# Design review: a minibinder against a bacterial DUF3237 protein

The starting design is a 68-residue minibinder with four helices, set against the strands and adjoining loops of a bacterial DUF3237 domain-containing protein. All structures and binding outcomes described here are computed, and none comes from an experiment.

Target sequence: MDDAKTEELLLEFTGHNTTRSIKAFAPEGISLESNLEGEAHGVFDSTFYATFDALAKPDGTIEYETRQIHTTTDGQTVLIELSGTSTRVSPTQNRFVGQNTFRTASEQLGWLNGITARHEGEYDPVVGEQRVRVYGTR

Starting binder: MTFKEEVKFHAKIAINIGPHEPIDSVTILFAKHPKNSGLAADVRKAAKKAKTDEEYFAVVDAFLAKAQ

Helix 1 supplies most of the interface. Binder Ile13 and Ile17 cover a largely nonpolar patch that includes target Ile30, Leu32, Ala56 and Pro58, while binder Phe9 lies against target Pro27 and Pro58. Binder His10 meets target Phe25 and Ile30 and forms a hydrogen bond to the backbone of Ala26. Binder Asn16 adds a backbone hydrogen bond with target Asn94.

From helix 2, binder Ser25, Ile28 and Leu29 gather around target Phe25. On helix 4, binder Asp53 forms a salt bridge with target Arg88.

## 1. I13E

Predicted binding is sharply reduced by I13E. In the starting design, binder Ile13 reaches from helix 1 to target Ile30, Ala56, Lys57 and Pro58. With glutamate there, the binder cannot be placed reliably, so its new contacts are unknown. Burying a carboxylate on this mostly nonpolar surface probably costs more than the nearby lysine can repay. The starting design remains the running best.

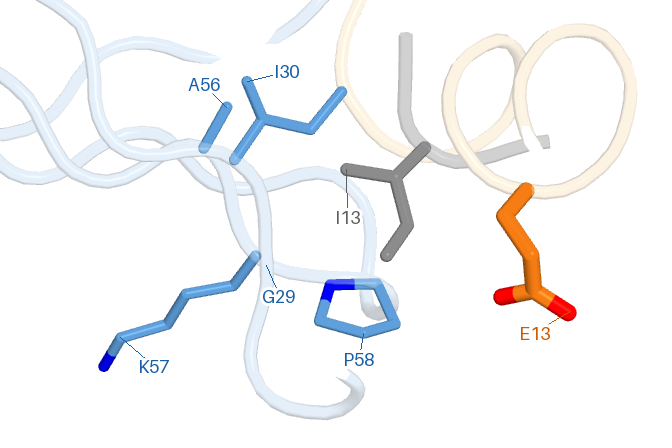
I13E is shown near target Ile30, Ala56, Lys57 and Pro58, with the old side chain in gray, the new one in orange and target residues in blue. Throughout, dashed lines are the polar contacts of just the one model drawn; the description keeps to bonds found in a majority of the models.

## 2. S25D

The S25D variant scores far below the starting design and is dropped. Binder Ser25, on helix 2, rests against the ring of target Phe25, whereas the aspartate variant yields no trustworthy model of the complex. A likely reading is that this close approach leaves little room for a larger side chain, with charge an added burden.

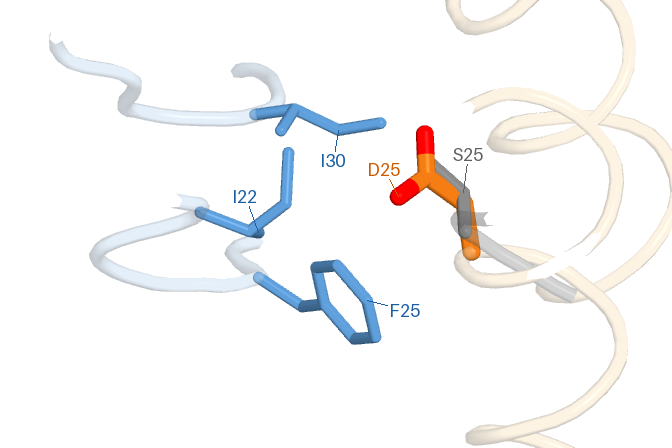
S25D is shown with target Ile22, Phe25 and Ile30.

## 3. I13V + P19S

Together, I13V + P19S bring a large predicted loss, and neither is kept. Valine shortens the binder side chain that spans target Ile30, Ala56, Lys57 and Pro58. Serine replaces a rigid proline at the start of binder helix 2, which grazes target Pro125 and Val126. The resulting binding arrangement is uncertain. Poorer filling of the patch or a looser helix start could be responsible, and this variant cannot separate them.

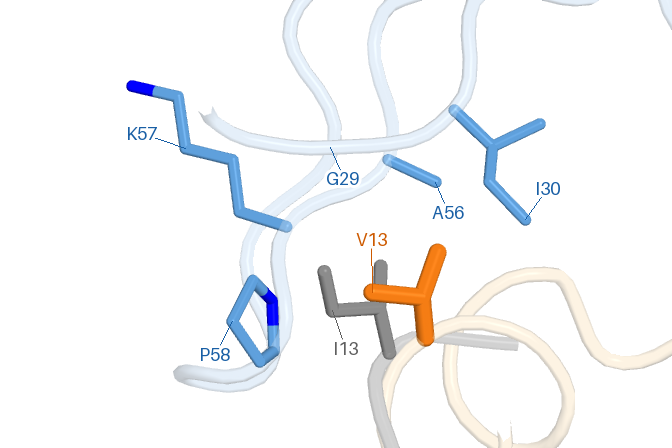
I13V appears among target Ile30, Ala56, Lys57 and Pro58.

## 4. I15R

Predicted affinity is higher with I15R, and this variant becomes the running best. Binder Ile15, on helix 1, leans against target Arg88. Its replacement makes a backbone hydrogen bond with that residue, but also brings two positive charges close together. Elsewhere, binder Asn16 loses its bond to target Asn94, and binder Ile28 leaves target Ile22. The new bond may help, though these mixed changes do not clearly explain the gain.

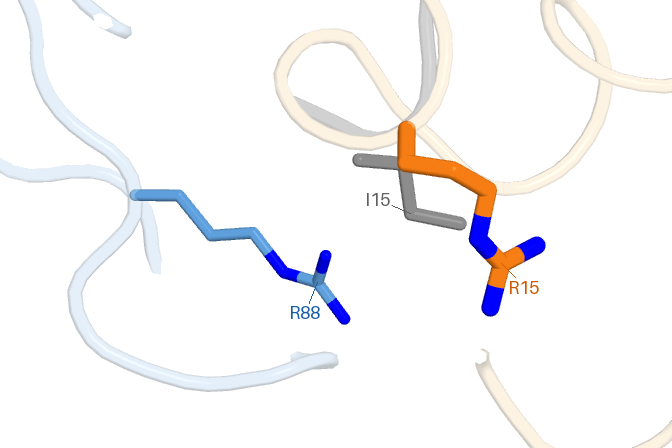
I15R is drawn beside target Arg88.

## 5. H10Y

Adding H10Y is expected to enhance affinity. Tyrosine at this helix 1 position preserves histidine's contacts with target Phe25 and Ile30 and the hydrogen bond to the Ala26 backbone. It also sits against Ala26 itself, while binder Phe9 gives up target Pro27. The larger ring plausibly fills the site better while still offering a hydrogen-bond donor. The running best now carries H10Y + I15R.

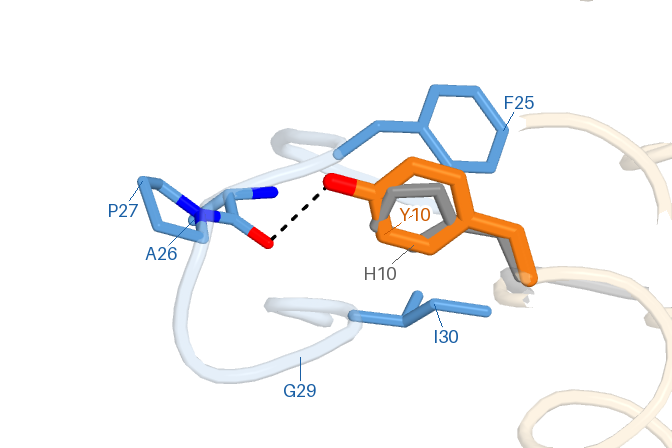
H10Y is shown with target Phe25, Ala26, Pro27 and Ile30.

## 6. A47L

With A47L, predicted binding is reduced, so alanine stays. Neither residue at this helix 3 position makes lasting contact with the target. Binder Asn16 recovers its backbone hydrogen bond to target Asn94, which does not account for a loss. The bulkier leucine may disturb how the binder's own helices fit together.

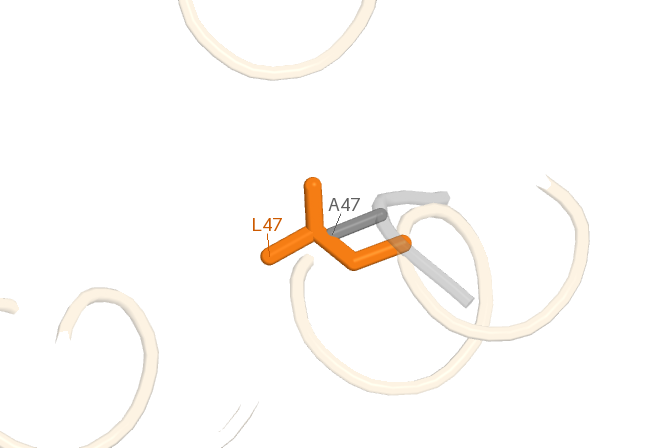
A47L is shown with no target residue near enough to draw.

## 7. K32E

The charge reversal K32E scores below the running best and is set aside. Binder position 32, on helix 2, has no persistent target partner as either lysine or glutamate, so the contacts offer no explanation. Altered electrostatics are one possibility, since a negative charge is generally less welcome toward the C-terminal end of a helix.

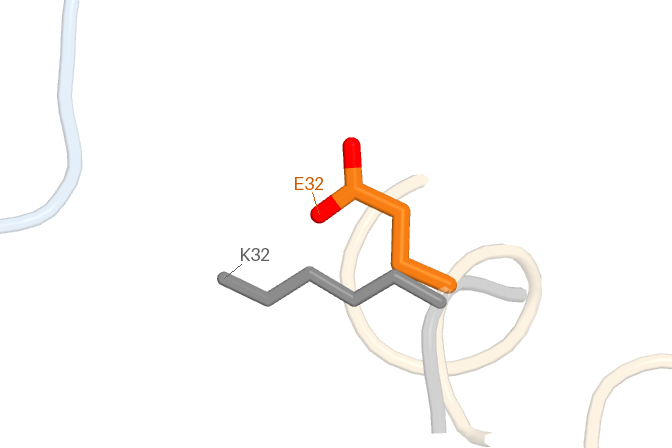
K32E appears without any target residue in drawing range.

## 8. A41S

Predicted binding is essentially unchanged by A41S. Binder Ala41 sits on helix 3 without engaging the target, and serine does the same. A small added hydroxyl seems to be tolerated here, but it offers no evident advantage, and the running best keeps alanine.

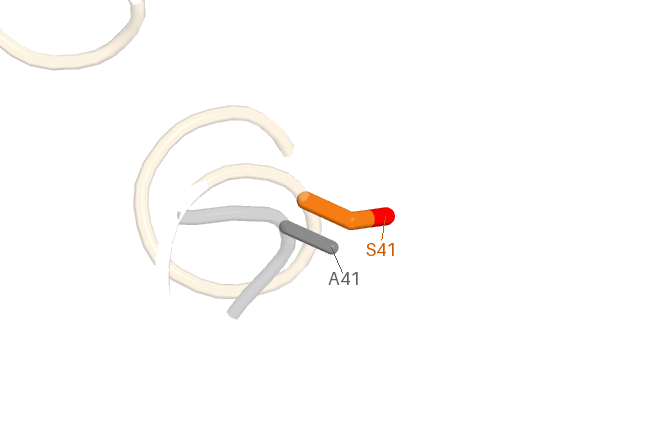
A41S is pictured with no target residue close enough to include.

## 9. I23T + A41S

Predicted affinity is much lower for I23T + A41S, and the pair is discarded. Neither binder position holds a steady target contact before or after. Because A41S alone is about neutral, the loss points to I23T on helix 2, or to its combination with the serine.

The loss comes despite added contacts, from binder Asn16 to target Arg88 and from binder Ile28 to target Ile22. Binder Ile23 may support the fold in a way that the smaller, more polar threonine cannot.

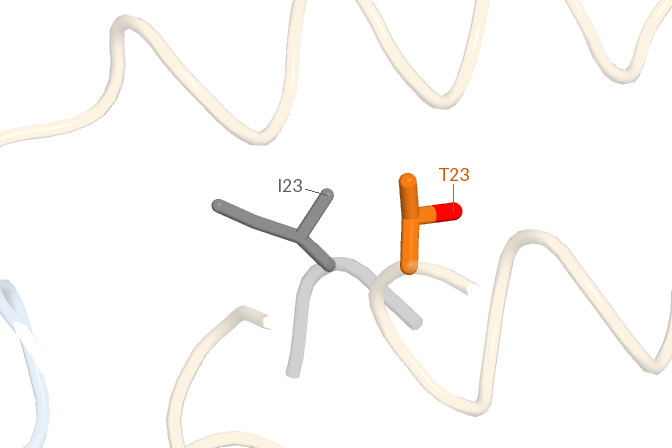
I23T is shown with the old binder superimposed on the new pose and no target residue close enough to draw.

## 10. S25L

S25L is expected to reduce affinity greatly, and serine is retained. Where binder Ser25 meets only target Phe25, leucine reaches Ile22 and Ile30 as well. Broader nonpolar contact might look attractive, yet both leucine and aspartate fare badly here. Their common feature is greater size, which suggests that helix 2 needs a small residue to settle against the target.

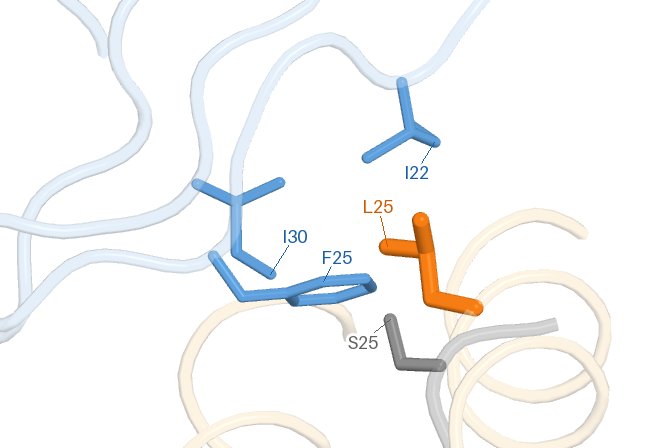
S25L is drawn with target Ile22, Phe25 and Ile30.

## 11. N16Q

The N16Q variant scores about level with the running best. There, binder Asn16 near the end of helix 1 only skims target Gly60, Ile62, Arg88 and Asn94. Glutamine, with the same amide on a longer arm, makes firmer contact with Gly60. That extra reach apparently adds little, and asparagine is kept.

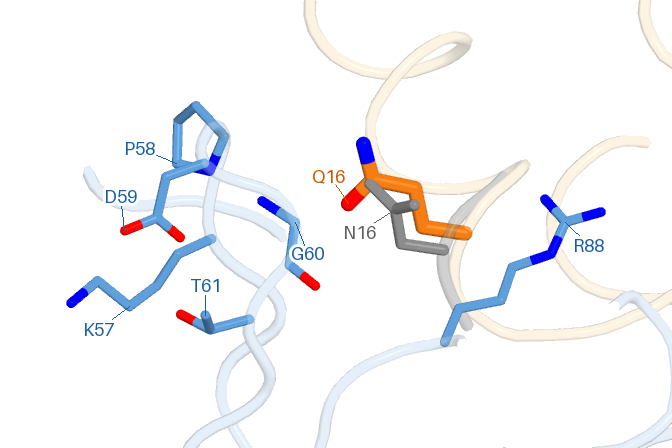
N16Q is shown near the target stretch from Lys57 to Thr61, including Gly60, and near Arg88.

## 12. D53E

D53E leaves predicted affinity about where it was and is not adopted. Binder Asp53 on helix 4 pairs with target Arg88, but glutamate holds no stable contact with the target. Since the salt bridge disappears at no clear cost, it probably contributes little, as is common for ion pairs exposed to water.

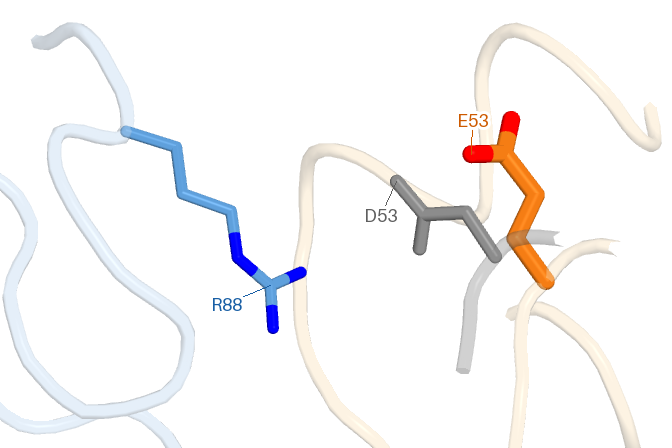
D53E is pictured with target Arg88.

## 13. F57L

No clear predicted gain or loss follows from F57L. Neither side chain at this helix 4 position has a consistent target contact. Leucine may preserve enough hydrophobic bulk for whatever role phenylalanine plays within the binder. The running best retains Phe57.

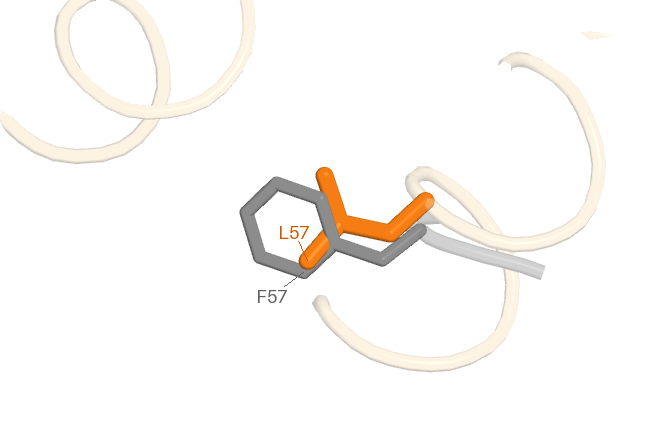
F57L is shown with the target too distant to draw.

## 14. Y10W

Y10W produces a large predicted loss, so tyrosine stays. Binder Tyr10 fits against target Phe25, Ala26 and Ile30 and bonds to the Ala26 backbone, but with tryptophan no dependable placement of the binder emerges. Histidine and tyrosine both make that bond from a single ring. The fused rings of tryptophan may be too wide, or may point their donor in an unsuitable direction.

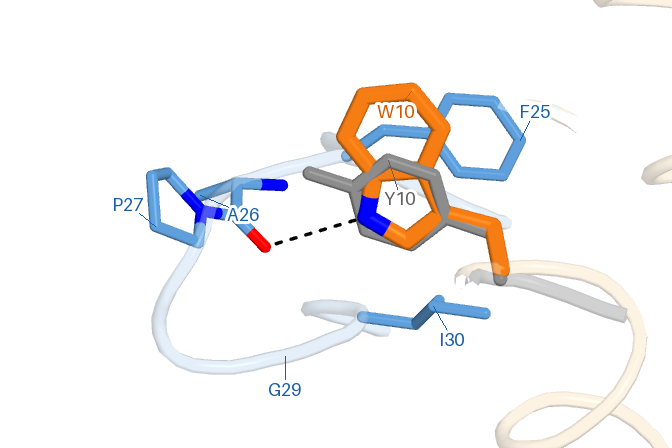
Y10W appears with target Phe25, Ala26, Pro27 and Ile30.

## 15. G18F

With G18F, the design scores far below the running best, and the swap is rejected. Binder Gly18, in the loop between helices 1 and 2, lightly brushes target Pro125. Phenylalanine extends to target Arg20, Ile22 and Leu32, and binder His20 gains contact with target Val126. Glycine permits backbone angles that other residues adopt poorly, so strain or crowding at the turn may outweigh the added contact.

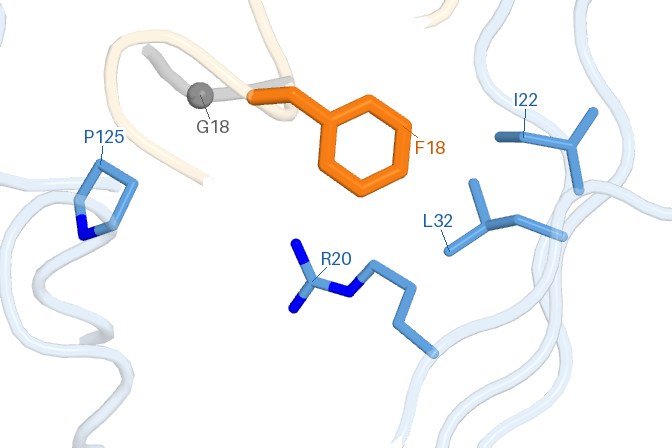
G18F is shown among target Arg20, Ile22, Leu32 and Pro125.

## 16. I17A

Predicted affinity is lower after I17A, and isoleucine is kept. Binder Ile17 seats the end of helix 1 on target Ile30, Leu32 and Ala56. Alanine loses Ile30 and makes only glancing contact with target Leu32, Ala56, Ile62 and Asn94. Binder Ile28 regains target Ile22, but this apparently does not make up for leaving the nonpolar patch less well covered.

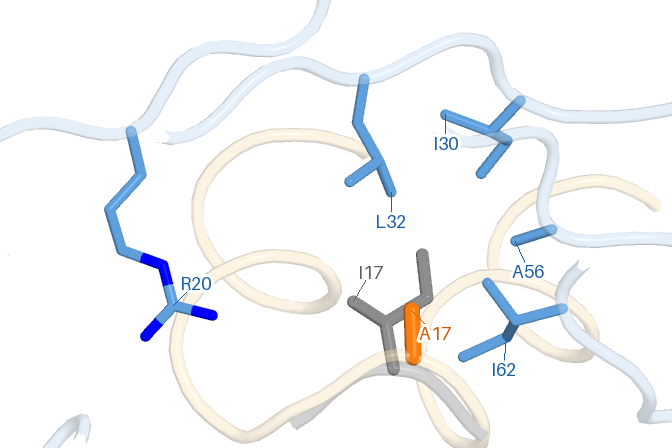
I17A is drawn with target Arg20, Ile30, Leu32, Ala56 and Ile62.

## 17. R15I + P22F

Predicted binding is greatly improved by R15I + P22F, and both swaps enter the running best. Restoring binder Ile15 removes the close approach of like charges at target Arg88, along with the backbone hydrogen bond, and leaves only faint contact. Binder position 22, on helix 2, has no steady target partner as proline or phenylalanine.

Elsewhere, binder Asn16 recovers its backbone bond to target Asn94 and binder Ile28 returns to target Ile22, while binder Glu21 loses a salt bridge with target Arg20. Replacing proline may let helix 2 settle differently, an appealing idea given that arginine scores above isoleucine in variant 4. However, that comparison uses a different background and P22F is never tried alone, so the credit belongs to the pair.

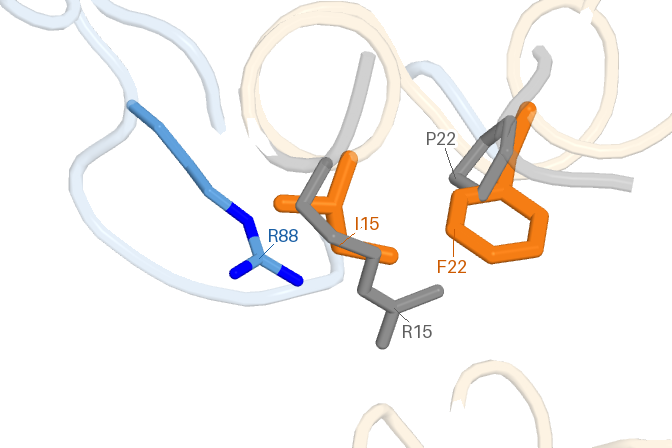
R15I + P22F is shown with target Arg88.

The design from variant 17 is the best overall and scores far above the start, with a confidently modelled interface. Because position 15 is isoleucine again, it differs from the starting binder only by H10Y + P22F.

Final binder: MTFKEEVKFYAKIAINIGPHEFIDSVTILFAKHPKNSGLAADVRKAAKKAKTDEEYFAVVDAFLAKAQ

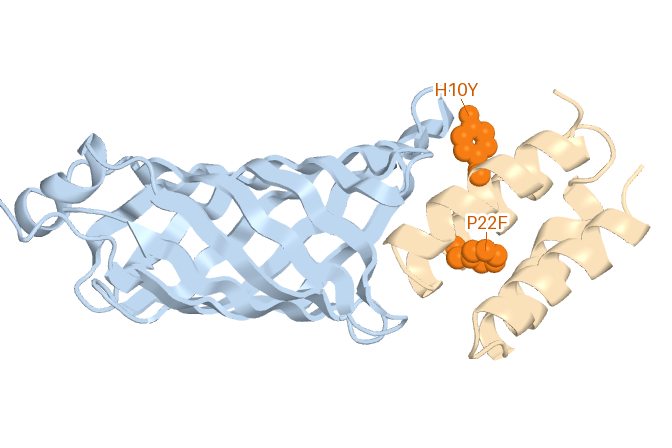
The whole final complex is shown with the target in pale blue, the binder in pale orange and the changed side chains, Tyr10 and Phe22, as orange spheres.

## What this target wants from a binder

The predictions favor a helix that lays substantial nonpolar side chains across target Ile30, Leu32, Ala56 and Pro58, as binder Ile13 and Ile17 do with Phe9 alongside. At binder position 10, they favor a single aromatic ring able to bond to the backbone of target Ala26, with tyrosine the best of those tried. Around target Phe25, the preferred model has a small Ser25 on the binder, accompanied by nonpolar Ile28 and Leu29.

They also favor keeping binder Gly18 and probably Ile23, which may shape the binding face, and taking Ile15 and Phe22 together. Conservative swaps at binder positions 16, 41, 53 and 57 make little predicted difference.

The changes to avoid in the binder, by these predictions, are a negative charge at 13, a larger residue at 25, tryptophan at 10, bulk at 18 and truncation at 17. I13V + P19S, K32E and A47L are disfavored as well. Added contact alone is a poor guide on this surface, since several variants touch more of the target and still have lower predicted affinity.